# Tuning a nanobody against a Nitrospira HPt domain-containing protein

Target, an HPt domain-containing protein from Nitrospira: MMHHHAEPGSDKIPVRIDSSLEAIIPGFLANRQRDLTTIESCLKQGDLNTIRMLGHRMKGDGGGYGFDQISVIGDQLERAAMAHNLSALQDHLKGLKDFLARVEIVYIH

Starting nanobody: EVQLVESGGGLVQPGGSLRLSCAASGRTSSINVSAWFRQAPGQEREFVAGISRLTGSTLYADSVRGRFTNSRDNSKNTLYLQMNSLRAEDTAVYYCAALIKEYDYDTGESFVIVYWGQGTLVTVSS

Predicted complex (target, then binder):
Amino acid sequence: MMHHHAEPGSDKIPVRIDSSLEAIIPGFLANRQRDLTTIESCLKQGDLNTIRMLGHRMKGDGGGYGFDQISVIGDQLERAAMAHNLSALQDHLKGLKDFLARVEIVYIH
Amino acid sequence: EVQLVESGGGLVQPGGSLRLSCAASGRTSSINVSAWFRQAPGQEREFVAGISRLTGSTLYADSVRGRFTNSRDNSKNTLYLQMNSLRAEDTAVYYCAALIKEYDYDTGESFVIVYWGQGTLVTVSS
């Protein structure tokens, strides 16, 4: 029995994207997956400045490609890196990983 | 409201270079991403390169990475695509595109719309 968070028929995060962008979105999301890997490495190495810079870029770019949630996560990563808050960084990194695993693109006209 | 005009296409030999330009007019300050797409005869339009207005971050299709460079001259509202080491498979009509974020008052959500140029033909042939 699913008793804490699951609803029948939905475990995805829908994002509506103009169908003309279908050719661009896989590459954009692949770059975010690479960012995730890089941030994981930077966190292990204590390189918070690189995390801050990647967060800033993600914050600025996400919405322009139709992913407001990526901009939100980028802002969170940037702020947590600036604060040297490792616990928050780990939480936001999990949030990025979860979003990328669950996002479902709904192409519209 | 945004108009895009491409130029610089032509005939070039394999291994050669071309530089495409895209002049933007109208609501140019609203452009979030400037991009190049291409369409070969009988194929779907495919993404080539994009550049973010705010960060200057670039995104390239794997097929062109390392050979093509996308750049902007903001003072002239002009987007450039430098194409080096051209191959026969790069033959296509190349389109400039502008991605603009809009707000849907009925749903309360943001969305991105795309403005297209008319295209410029690049032919790579010996």

The site on the target was largely helical. It included a nonpolar patch (L21, I24, F28, Y65), a glycine-rich stretch from G60 to G66, and polar residues such as R16, D18, N31, R32, R57, D61 and D68. Numbering runs sequentially along each chain, without an antibody scheme.

All structures and outcomes here came from computational prediction and assessment of the interface, not from measurement. Each mutant was built on and compared with the best design so far, called the reference.

## 1. G50R + S52L + V112A

In CDR2, G50 grazed target Y65 and S52 hydrogen-bonded to target D61, while V112 in CDR3 rested on target L21. Together, the changes made predicted binding much weaker.

No reliable pose emerged. Crowding in CDR2 or loss of the serine hydroxyl could have been responsible, but no single change could be blamed.

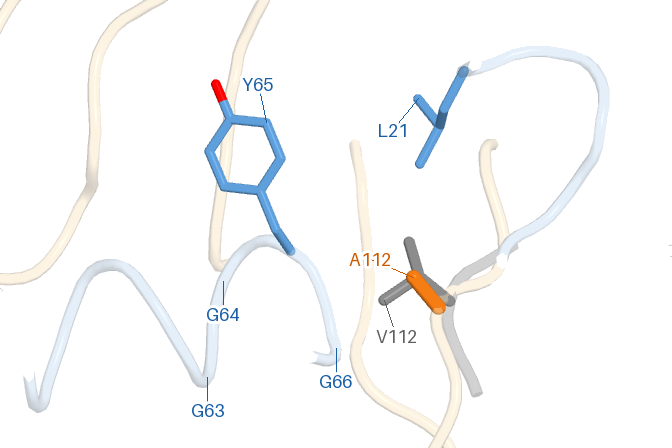
V112A near target L21 and G63 to G66, with the old side chain gray, the new one orange and target residues blue. Each close-up shows one of several predicted models, with close polar atoms joined by dashes; the text counts only contacts that most of the models share.

## 2. I51M + T55H + S57Y

In CDR2, I51 brushed target Y65, T55 lay against target R57, G60 and D61, and both T55 and S57 hydrogen-bonded to that aspartate. This mutant was predicted to be a weaker binder than the reference.

H55 leaned on target H56 and G60, Y57 met target R57, and M51 had no stable partner. The aromatic contacts apparently did not repay the lost hydrogen bonds.

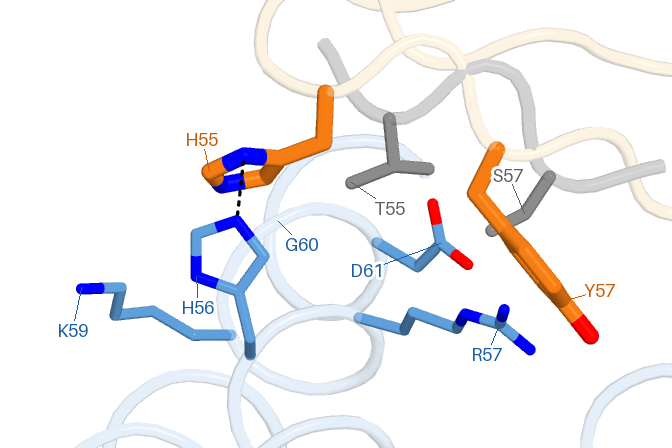
T55H + S57Y beside target H56, R57, G60 and D61.

## 3. L59F + E109R + V114I

L59 in CDR2 covered target I24, G27, F28 and Y65. In CDR3, E109 formed a salt bridge with target R16, and V114 touched target L21. With these changes, the nanobody was expected to bind worse.

F59 only skimmed the surface, and R109 put a positive charge near target R16, although I114 retained target L21. Poorer packing and repulsion were both plausible causes.

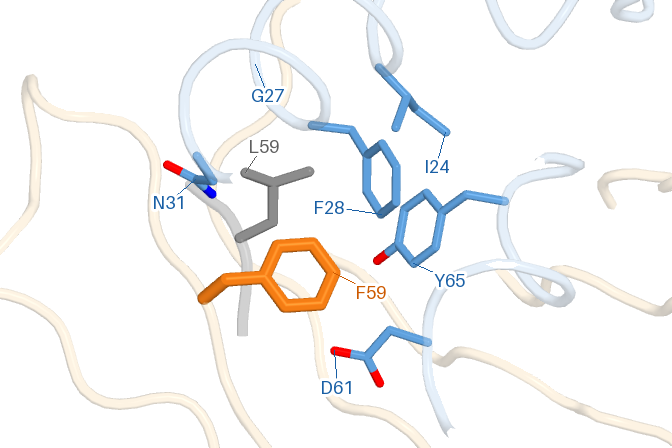
L59F among target I24, G27, F28, N31, D61 and Y65.

## 4. T55K + K101R + V112A

T55 hydrogen-bonded to target D61, K101 in CDR3 paired with target D68, and V112 contacted target L21. Carrying these changes, the nanobody was predicted to attach far less firmly.

The pose was too uncertain to read contacts from. Losing the threonine hydroxyl or trimming the valine may have mattered.

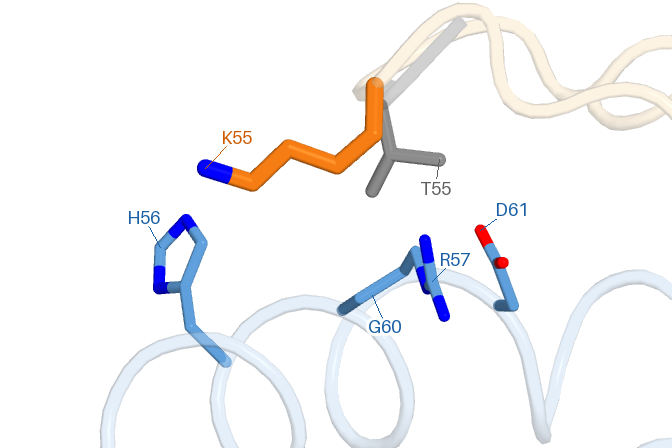
T55K laid onto the reference pose, near target H56, R57, G60 and D61.

## 5. S52R + L54V + I113F

S52 bonded to target D61, nearby L54 sat on target G60, and I113 in CDR3 had no regular partner. The prediction left this mutant binding much less tightly.

Again there was no trustworthy pose. As in mutant 1, a larger residue had replaced S52, suggesting limited room there without proving it.

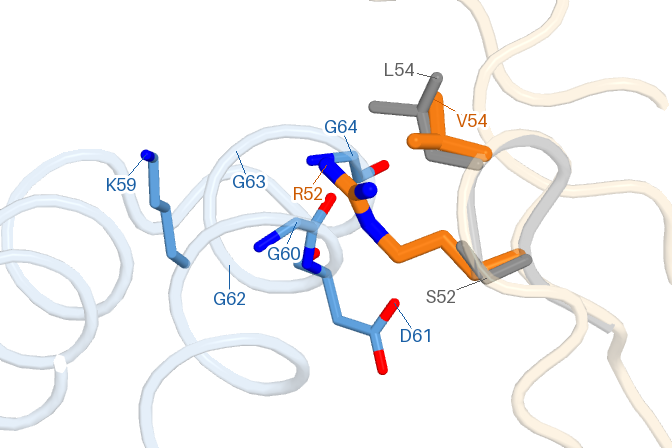
S52R + L54V laid onto the reference pose, along target K59 to G64.

## 6. L54K + S57A + I113V

L54 touched target G60, S57 hydrogen-bonded to target D61, and I113 made no lasting contact. These changes weakened computed binding.

K54 lost touch with the target, while A57 and V113 merely grazed target D61 and D18, respectively. Alanine has no hydroxyl to donate, so a looser CDR2 grip was a likely explanation.

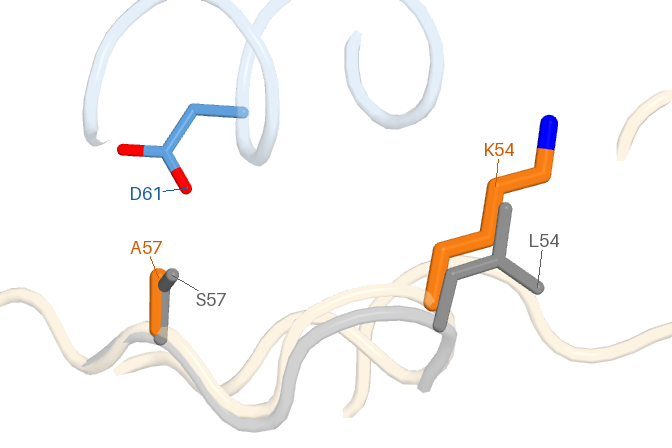
S57A + L54K with target D61, the old binder laid onto the new pose.

## 7. G50W

G50 had only a glancing contact with target Y65. The G50W mutant was a weaker predicted binder than the reference, which was still the starting design.

It could not be placed reliably on the target. Together with mutant 1, this suggested that position 50 had little space for a large side chain.

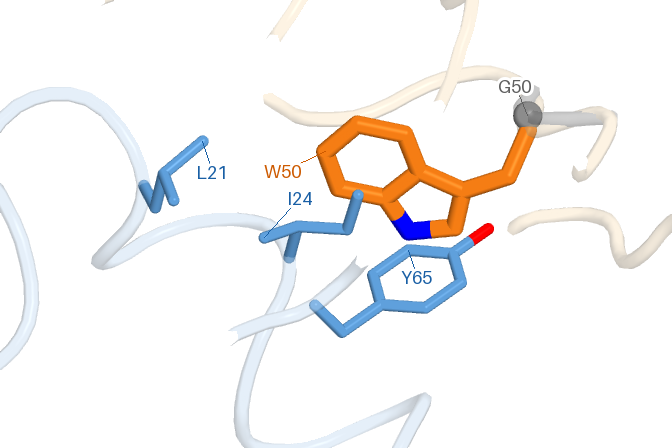
G50W laid onto the reference pose, near target L21, I24 and Y65.

## 8. L99F + K101R + V114F

In CDR3, L99 and V114 both touched target L21, and K101 formed a salt bridge with target D68. With these changes, the nanobody was expected to bind better, and it became the reference.

F99 spanned target L21, I24 and Y65, and F114 covered target S20 and L21. R101 kept the salt bridge, hydrogen-bonded to the backbone of target G63 and lay against target G66. The unchanged V112 gained packing and a backbone hydrogen bond with target D18.

The rings probably filled out the nonpolar patch, while arginine offered more hydrogen-bond donors than lysine. Their separate contributions were not resolved.

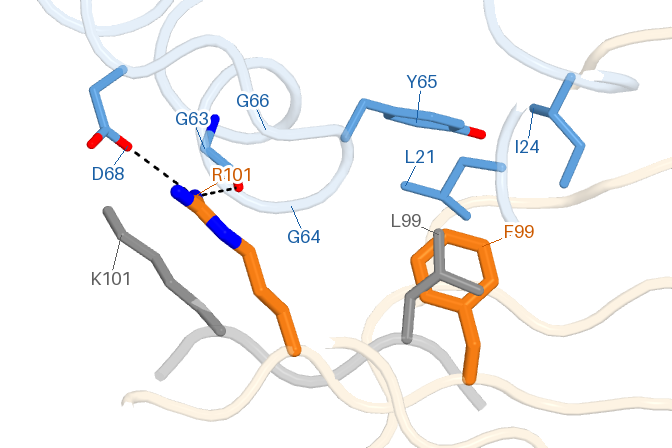
L99F + K101R with target L21, I24, G63, Y65, G66 and D68.

## 9. G108L + V112Q + F114L

In CDR3, G108 had no stable contact, V112 engaged target D18 and L21, and F114 covered target S20 and L21. Carrying these changes, the nanobody was modelled as attaching far less firmly.

Q112 made only faint contacts and lacked the backbone hydrogen bond. L114 moved to target D18, L108 stayed unengaged, and F99 lost target Y65. A longer, polar residue at 112 and the missing ring may have unsettled the loop.

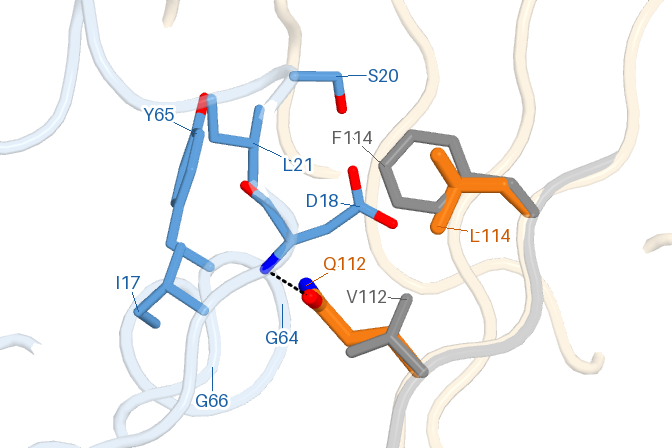
V112Q + F114L near target D18, S20, L21 and Y65, the old binder laid onto the new pose.

## 10. R53K + F99L + F111N

R53 in CDR2 had no steady partner. In CDR3, F99 spanned target L21, I24 and Y65, and F111 brushed target D18. The changes left the nanobody binding less tightly in the prediction.

The pose shifted, L99 only grazed target G64, and V112 lost its hydrogen bond to target D18. Neither K53 nor N111 held a contact. Removing the ring at 99 was a likely contributor.

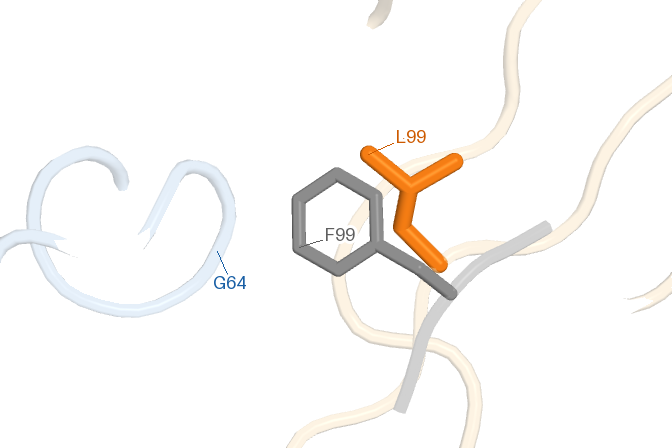
F99L with target G64, the old binder laid onto the new pose.

## 11. L54S + F99L + F111Y

In the reference, L54 skimmed target G60, F99 covered the nonpolar patch, and F111 grazed target D18. This combination made predicted binding weaker.

S54 gained a hydrogen bond to the backbone of target G60, but L99 kept only target L21, and Y111 found no partner. V112 again lost its hydrogen bond. Both F99L mutants thus pointed to phenylalanine at 99, though both also changed F111.

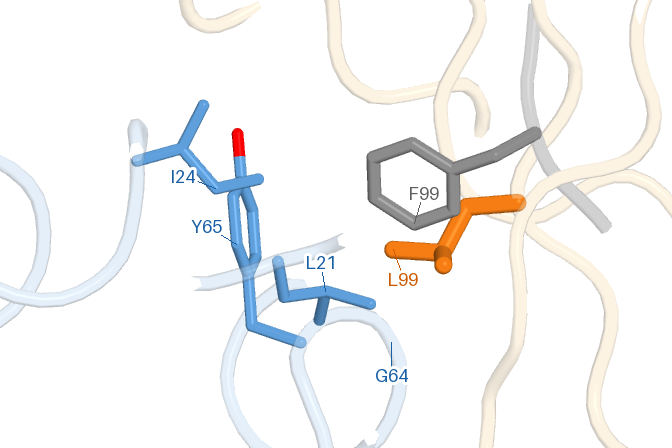
F99L beside target L21, I24, G64 and Y65.

## 12. V112I

V112 nestled against target D18 and L21, with its backbone hydrogen-bonded to the aspartate. V112I was predicted to be a much weaker binder than the reference.

I112 only brushed target D18, S20 and L21, and the hydrogen bond disappeared. F99 also lost target Y65, and R101 lost target G66. An extra methylene apparently sufficed to unseat CDR3, suggesting a very snug fit.

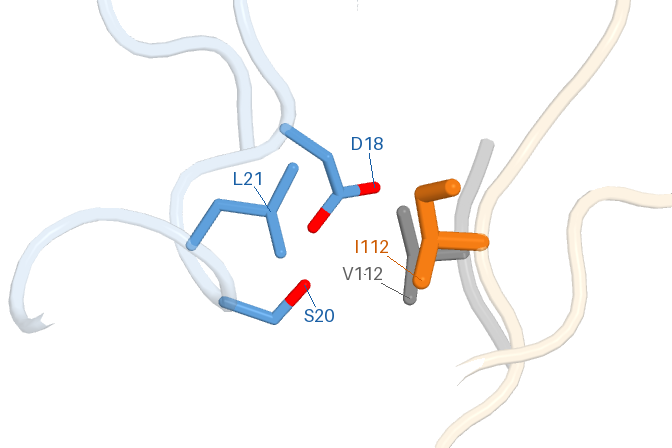
V112I next to target D18, S20 and L21.

## 13. S57D

S57 in CDR2 hydrogen-bonded to target D61. With S57D, the nanobody was expected to bind better, and this mutant became the reference.

D57 formed salt bridges with target R32 and R57 and a hydrogen bond with target N31. These gains seemingly outweighed the like charge of nearby target D61. Neither the tyrosine nor the alanine tried earlier could offer such charge pairing.

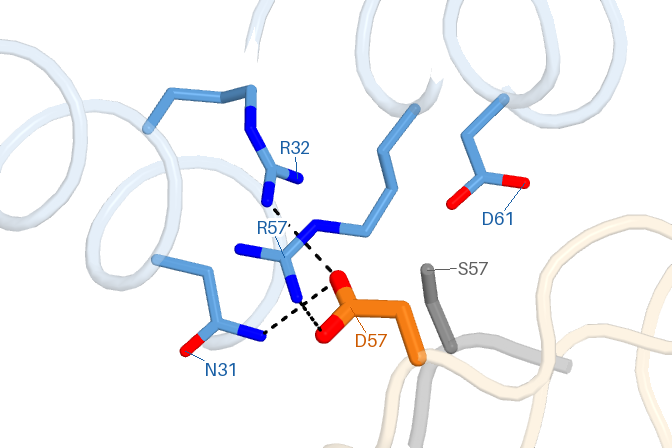
S57D among target N31, R32, R57 and D61.

## 14. V33P

V33 in CDR1 rested on target Y65. Carrying V33P, the nanobody was predicted to attach less firmly.

P33 kept that contact, but packing moved elsewhere. F37 in the framework traded target I24 for A23, and L59 traded target F28 and Y65 for I24. Proline restricts the backbone and may have disturbed the fit in this particular sequence.

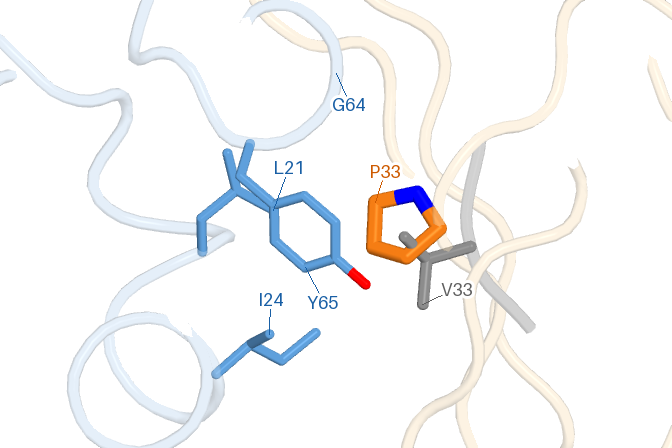
V33P near target L21, I24, G64 and Y65.

## 15. T28V + V33P + T58Q

T28 in CDR1 had no lasting contact, V33 touched target Y65, and the backbone of T58 in CDR2 hydrogen-bonded to target N31. These changes left the nanobody binding more tightly in the prediction, and all three entered the reference.

P33 now touched both target G64 and Y65, Q58 kept the backbone bond, and V28 remained unengaged. L54 settled on target G60 and E109 on target I108, while F37 and L59 lost some packing. Binder R65 also no longer sat near the like-charged target R34.

Since V33P alone had fared worse, T28V, T58Q or both evidently mattered, but their own contacts did not explain how.

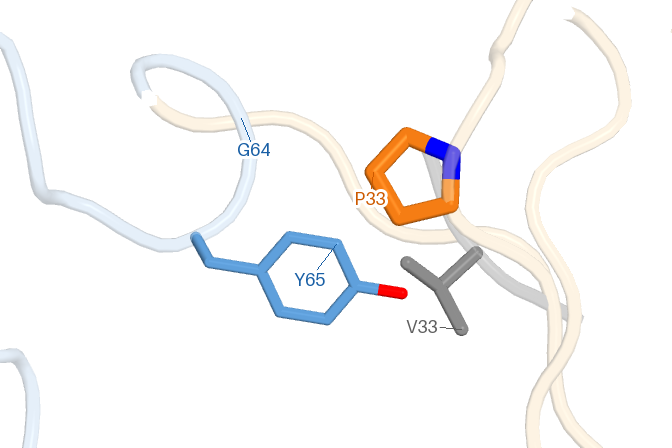
V33P with target G64 and Y65.

## 16. P33V + G108S + E109V

P33 lay against target G64 and Y65, G108 had no regular partner, and E109 paired with target R16 while touching target I108. The changes made computed binding weaker.

V33 retained only target Y65, and neither S108 nor V109 engaged the target. R101 also lost its pairing with target D68. The missing salt bridges probably cost more than the packing regained elsewhere.

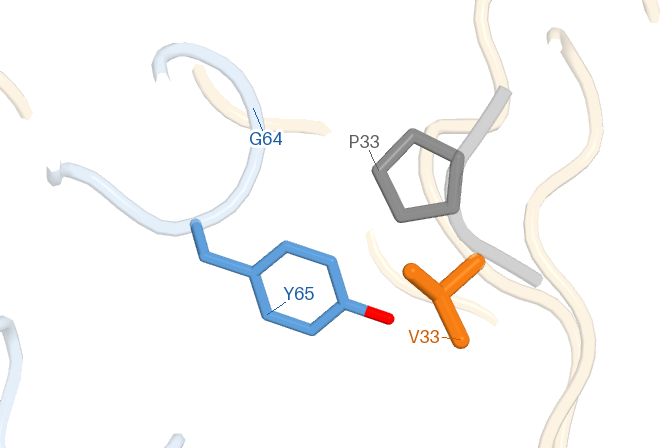
P33V with target G64 and Y65.

## What this target wants from a binder

The best design was mutant 15, predicted to bind far better than the start. It carried T28V + V33P + S57D + T58Q + L99F + K101R + V114F.

Final sequence: EVQLVESGGGLVQPGGSLRLSCAASGRVSSINPSAWFRQAPGQEREFVAGISRLTGDQLYADSVRGRFTNSRDNSKNTLYLQMNSLRAEDTAVYYCAAFIREYDYDTGESFVIFYWGQGTLVTVSS

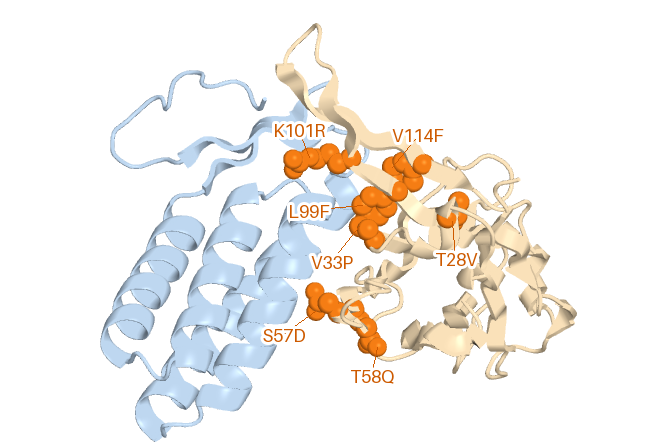
The final complex, with the target pale blue, the binder pale orange and side chains that differ from the start as orange spheres.

The predictions favored aromatic cover for the target's nonpolar patch: binder F99 over target L21, I24 and Y65, F114 on target S20 and L21, and framework F47 on target A23 and I24. They strongly preferred valine at binder position 112, where even isoleucine was costly.

Around that core, they favored complementary charges, with binder D57 facing target R32 and R57, R101 facing target D68, and E109 facing target R16. The small hydroxyl residues S52 and T55 suited target D61. Binder P33 was favored only in the company of V28 and Q58.

The predictions argued against bulk at binder position 50 and against replacing V112. Less certainly, because these changes came in groups, they also disfavored large residues at 52 and 55, phenylalanine at 59, leucine at 99 or 114, and removing or reversing the negative charge at 109.